Q: What surface of the target does this minibinder cover?

A: The target is a peptide deformylase from the PVC group of bacteria. The binder lies across its strands and the neighbouring loops and helices. All structures and binding changes here come from computer prediction, not measurement.

Q: The target sequence is: MSLPICTYGNPVLRQKAVEVMNVDAEIHELVKDMFETMYAEKGVGLAAEQVGRTERIFIVDIPADSDVGDDGRRENPAVEMPLVFINPKITGHTEEIQVGPEGCLSFPDIFANVERWYEVDAEYIDRDGLPRTIHAKGLLARAIQHELDHLDGVLLVDRMSHVKKVAIGGKLKRLVKETKKAL

The starting binder is: QEELDLEELKDASLIEILKEIIKFVRREFKNIRFSAYFHSFRKYEGDEDLEKFLLEMIIEDMIEYIKERKDDSERTRKVIRFLQRVLKFLDEN

A model of the two together, with the target as the first chain:
Amino acid sequence: MSLPICTYGNPVLRQKAVEVMNVDAEIHELVKDMFETMYAEKGVGLAAEQVGRTERIFIVDIPADSDVGDDGRRENPAVEMPLVFINPKITGHTEEIQVGPEGCLSFPDIFANVERWYEVDAEYIDRDGLPRTIHAKGLLARAIQHELDHLDGVLLVDRMSHVKKVAIGGKLKRLVKETKKAL
Amino acid sequence: QEELDLEELKDASLIEILKEIIKFVRREFKNIRFSAYFHSFRKYEGDEDLEKFLLEMIIEDMIEYIKERKDDSERTRKVIRFLQRVLKFLDEN
Repeated sequence: MSLPICTYGNPVLRQKAVEVMNVDAEIHELVKDMFETMYAEKGVGLAAEQVGRTERIFIVDIPADSDVGDDGRRENPAVEMPLVFINPKITGHTEEIQVGPEGCLSFPDIFANVERWYEVDAEYIDRDGLPRTIHAKGLLARAIQHELDHLDGVLLVDRMSHVKKVAIGGKLKRLVKETKKAL
Repeated sequence: QEELDLEELKDASLIEILKEIIKFVRREFKNIRFSAYFHSFRKYEGDEDLEKFLLEMIIEDMIEYIKERKDDSERTRKVIRFLQRVLKFLDEN
């Protein structure tokens, strides 16, 4: 079942996510609902906090034609989509960064330049409860970093430049007001 | 040292111009990838007025990013001057 998206101003987005102790039927149902929600909203990633839950879970599904770097080659050809990340953590990165626009379903119609590591390593539990590792580049690495931020209560507004934040300050205030009306 | 000749871009499509911009900036800042800008631009391909607006916004975002690094090197000034020249070129063409 598609779930309502929590937008900026909702306090759940600032909570630190709670580790999942058991991957059980309730977790499977949450993951199912999160995918339905993400696809309905046409996102490539979604964290549980964006649907009002605090489990330490995010999901990612990046289309193959979006997994293409500056040279036209697939950046993550061995990675099969979609992905479920339970209790994820980044364990390493290279020095290379990437910069470019990021959007977020919790910040409708807002985009900001964000620096991310170009390559990251992560550990996580998959939807079957099995420990996994991943080495990710490019858009996948960006998505993992973005969604992991959500689990730590770090939001797009925290990653944008001061200049950008000032420039859209009115838009951010209106968004918070609309969010609080809907609560 | 290779510089982008704006006269050679007079007949180029807006996506070709973006590709040359990314290539130039990446040569000067080798540890930074800008492919996210290319992906963002391609989502709106086919609307020339929107493409021009988006390209100008991308260039302005790149200038702001480079300035916020607070690196007052000749390399940084070279890249900013290049991007500003491309903005002027787009406004005039």

Binder R69, in helix 4, forms a salt bridge with target E115. Is R69S favourable for binding?

A: Unfavourable, as predicted, with no reliable placement of the binder. Serine is short and uncharged, so losing the bridge probably matters.

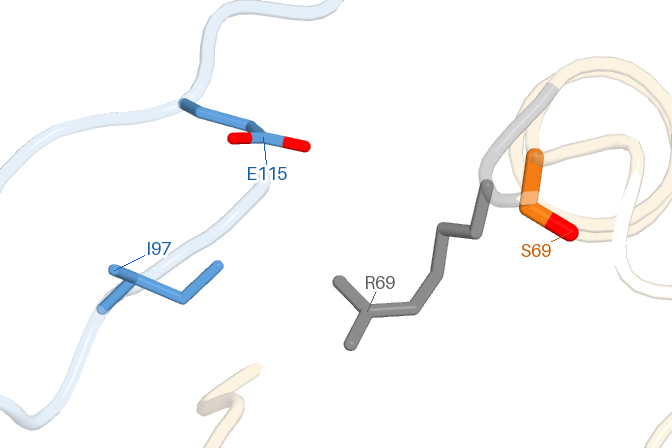
R69S near target I97 and E115, with the old side chain gray, the new one orange and target residues blue. Only one of the repeated predictions is pictured each time, with dashes for its possible hydrogen bonds; the discussion ignores those that don't recur across predictions.

Q: Binder loop residue R33 pairs with target E96, contacts Q98 and Y118, and makes backbone hydrogen bonds to I97 and V99. Y37, in helix 3, rests on target G100 and P101 and hydrogen-bonds to N113. Is R33K/Y37A better, worse or a tie?

A: Far worse in the prediction, and the pose is uncertain. Lysine keeps the charge while alanine removes a ring and hydroxyl, but their effects cannot be separated.

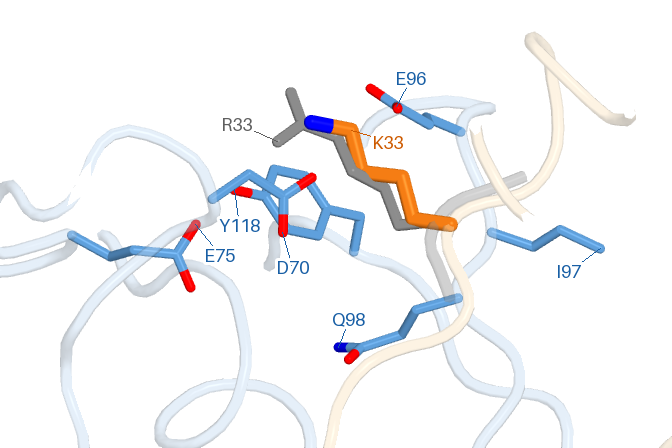
R33K near target E96, Q98 and Y118.

Q: A36, in binder helix 3, grazes target V99, G100, P101 and R142. Does A36Q gain affinity?

A: No, predicted affinity falls and no dependable pose emerges. Glutamine may be too large for this spot.

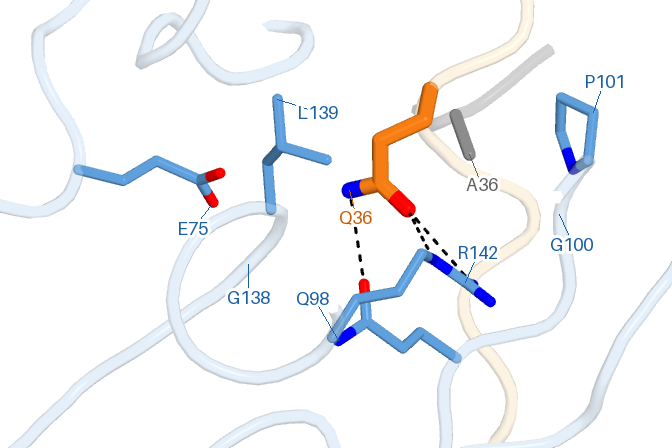
A36Q near target G100, P101 and R142.

Q: In binder helix 4, E64 brushes target V163 and E68 hydrogen-bonds to S161. Is E64R/E68Q a gain, a loss or neutral?

A: A predicted loss, without a trustworthy pose. Removing two negative charges and adding a positive one may be unwelcome near target K164.

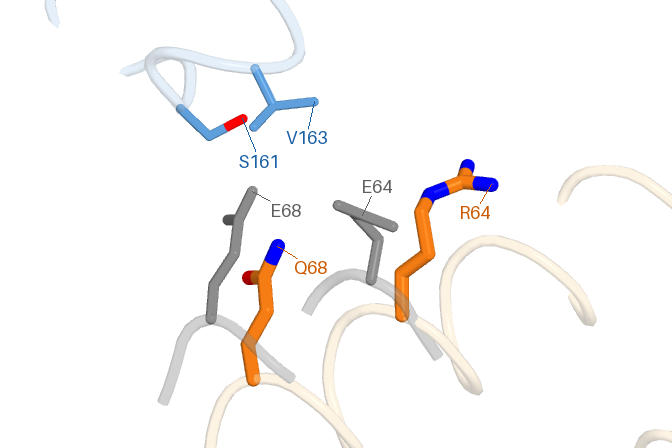
E64R/E68Q near target S161 and V163.

Q: Would E68F, at that same partner of target S161, improve on the current lead?

A: No, it is a modelled setback, again with uncertain placement. Phenylalanine cannot supply the hydrogen bond, which may explain it.

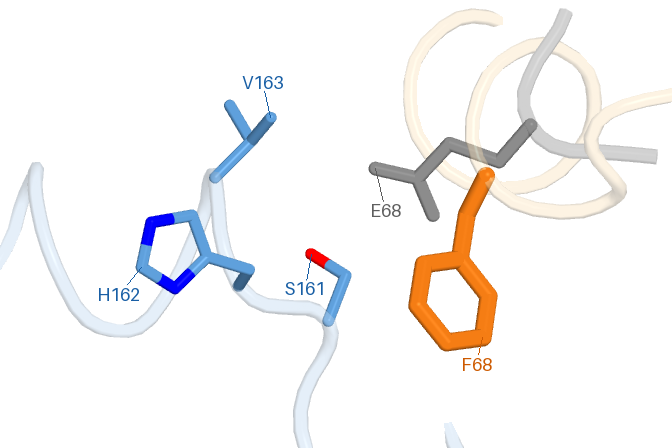
E68F near target S161, H162 and V163.

Q: D61, also in binder helix 4, hardly reaches target N113. What is expected from D61M?

A: Probably much improved binding, so it becomes the current lead. Methionine packs against target P101, A112 and N113, with a backbone hydrogen bond to N113, although binder S35 loses its backbone bond to target D70. A flexible, nonpolar chain seems to fill space that aspartate leaves open.

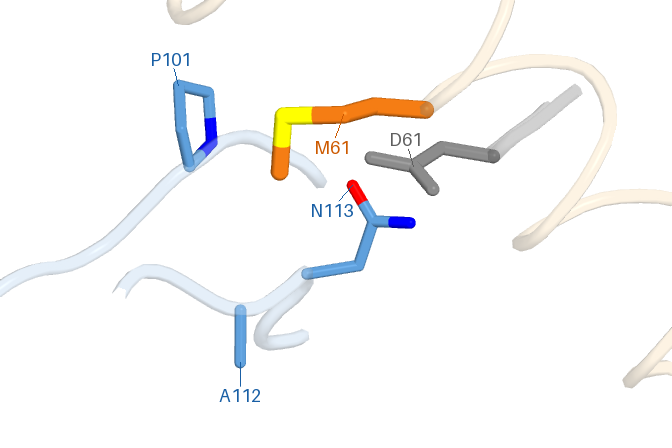
D61M near target P101, A112 and N113.

Q: Binder M61 now holds that patch, while Y65 lies on target V99 and hydrogen-bonds to E115. Is M61L/Y65I favourable?

A: Strongly unfavourable by prediction, with no clear pose. Isoleucine lacks tyrosine's ring and hydroxyl, and leucine changes the shape at 61. Either could contribute.

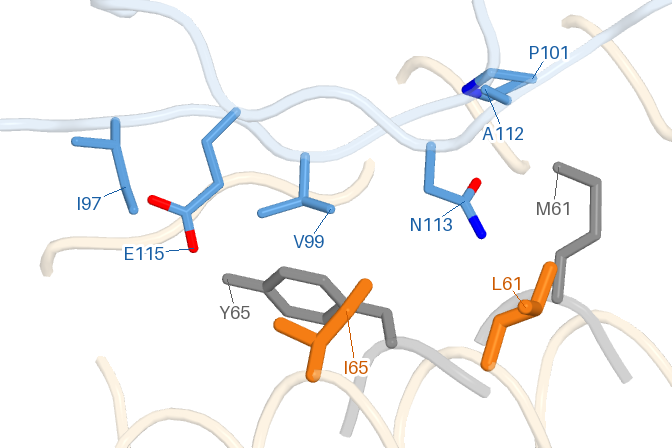
M61L/Y65I near target V99, P101, N113 and E115.

Q: Binder R33 still bridges to target E96, and Y37 covers V99 through P101 and bonds to N113. How does R33S/Y37W compare?

A: It is computed to be far worse. Serine keeps the backbone bonds but loses the salt bridge and the hydrogen bond to target Y118. Tryptophan still contacts target G100, P101 and N113, yet binder I32 leaves target V99, and M61 leaves P101 and A112. The larger ring may displace its neighbours, though this pair cannot establish that.

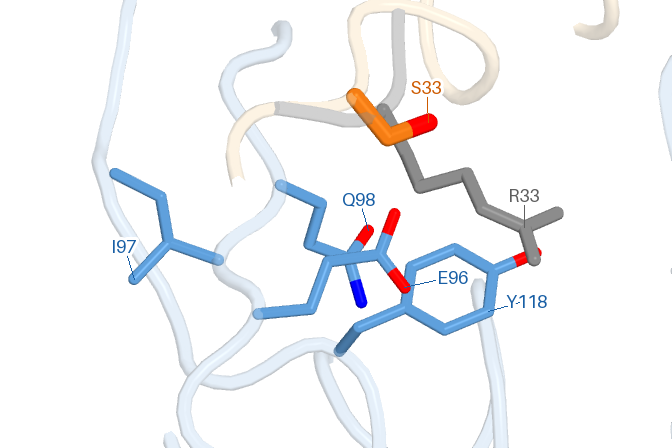
R33S near target E96, I97, Q98 and Y118.

Q: Does M61L alone, where methionine packs against target P101, A112 and N113, raise affinity?

A: No, it lowers predicted affinity. The backbone bond to N113 survives but the packing disappears, suggesting that branched leucine cannot reach as methionine does. The drop is smaller than for M61L/Y65I, so Y65I probably adds its own cost.

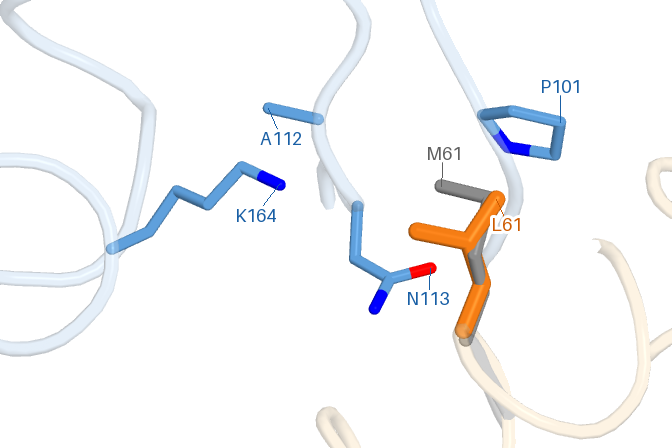
M61L near target P101, A112 and N113.

Q: How would you label R33W/Y37S, replacing the binder residues that contact target E96 and P101, respectively?

A: A large predicted loss, with no settled pose. A charge goes at 33 and an aromatic ring at 37, and neither can be singled out.

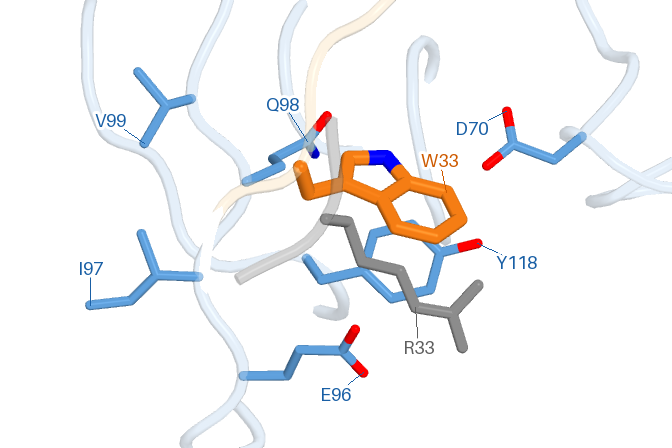
R33W near target E96, Q98 and Y118.

Q: Binder Y37 bonds to target N113, and its neighbour F38 rests against target D70. Would Y37F/F38E improve the current lead?

A: No, it is a major setback in the model, and placement is unreliable. Phenylalanine lacks the hydroxyl, while glutamate could repel D70. Both are plausible causes.

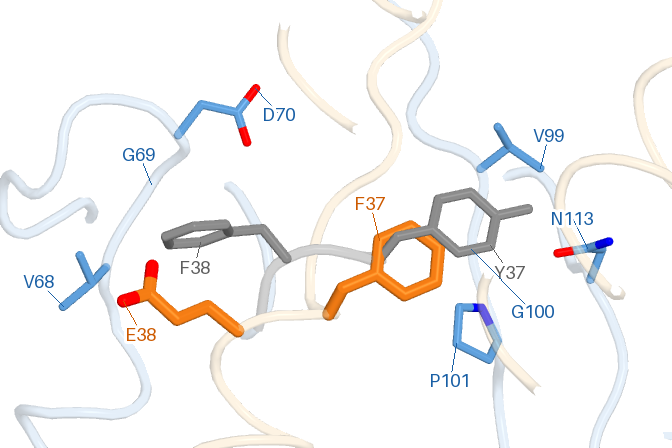
Y37F/F38E near target D70, P101 and N113.

Q: F34, in binder helix 3, packs against target V99, while L54 in helix 4 has no lasting target contact. What is expected from F34W/L54V?

A: Probably improved binding, and both mutations carry forward. W34 still contacts V99 and V54 remains out of contact, so the contacts do not explain the gain.

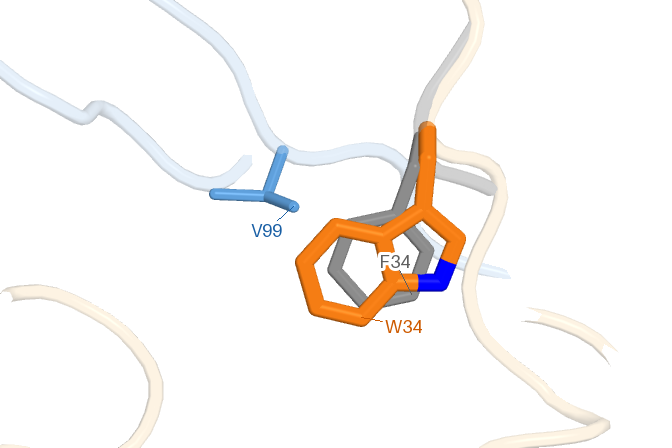
F34W near target V99.

Q: Binder R33 retains its contacts around target E96, and S40 in helix 3 only skims P101. Is R33S/S40L favourable?

A: Favourable, as predicted, making this mutant the current lead. L40 packs against target P101 and F111. S33 hydrogen-bonds to Q98 and keeps the backbone bond to V99.

The pose also shifts. Binder N31 moves its backbone pairing from target I97 to V99, I32 leaves I97, and W34 moves from V99 to the target's G69 and D70. Added nonpolar packing may favour this arrangement, though neither mutation is isolated. Evidently the E96 bridge is dispensable here, which casts more suspicion on Y37W in R33S/Y37W.

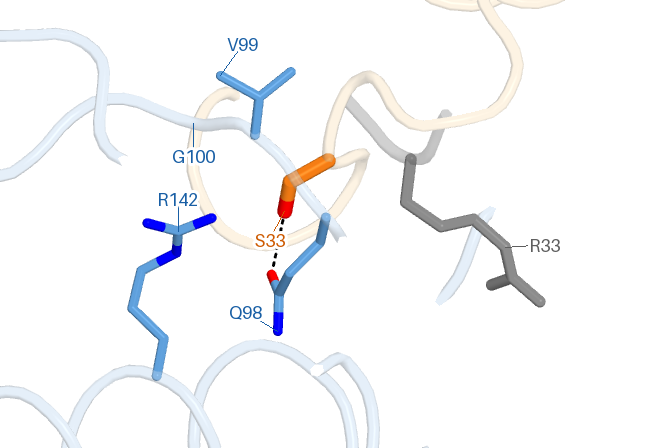
R33S near target Q98, V99, G100 and R142, with the old binder laid onto the new pose.

Q: Binder loop residue L50 makes no steady target contact. Is L50R better, worse or a tie?

A: A predicted tie, so leucine stays. Arginine finds no lasting partner either, presumably leaving the interface as it is.

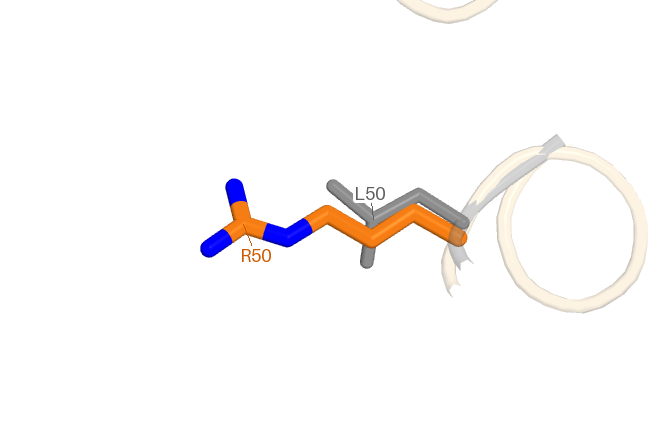
L50R, with no target residue close enough to draw.

Q: H39, in binder helix 3, hydrogen-bonds to target S66 and packs against S66 and L139. E68 still bonds to target S161. Does H39L/E68N gain affinity?

A: No, predicted affinity drops. L39 contacts target V44 and L139 but loses S66, and the shorter N68 scarcely reaches S161. Binder S33 and S35 also lose hydrogen bonds, although S35 now packs against L139. The new packing apparently cannot replace those polar contacts.

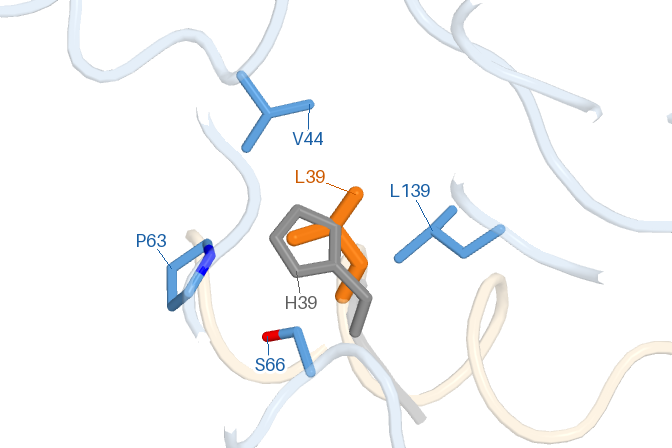
H39L near target V44, P63, S66 and L139.

Q: Which design is best overall?

A: The one carrying R33S/F34W/S40L/L54V/D61M, with a confidently modelled interface and far better predicted binding than the start.

Its sequence is: QEELDLEELKDASLIEILKEIIKFVRREFKNISWSAYFHLFRKYEGDEDLEKFVLEMIIEMMIEYIKERKDDSERTRKVIRFLQRVLKFLDEN

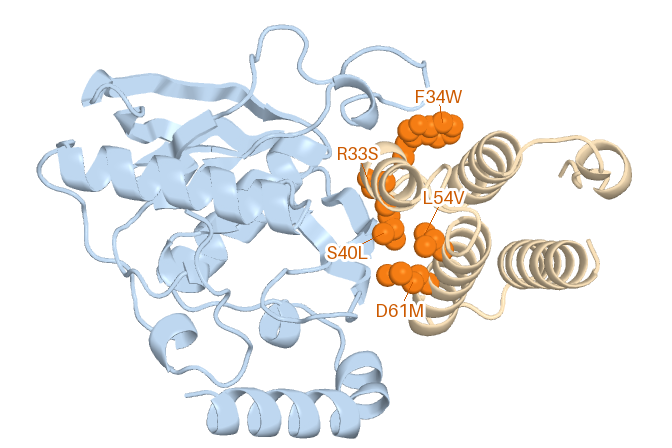
The final complex, with the target pale blue, the binder pale orange and side chains that differ from the start as orange spheres.

Q: What does this target want from a binder?

A: The predictions favour nonpolar packing around target P101, F111 and A112. Methionine at binder position 61 has the clearest support, beating both aspartate and leucine, and L40 joins it on that patch. They also favour a small residue at 36 and tyrosines at 37 and 65, although neither tyrosine is changed alone. Binder residues 31 and 33 pair through their backbones with target V99, and W34 rests on the target's G69 and D70.

Around that core, the predictions favour keeping polar partners: binder R69 for target E115, E68 for S161 and, less certainly, H39 for S66. They argue against enlarging 36, replacing Y37, or removing the charge at 68 or 69.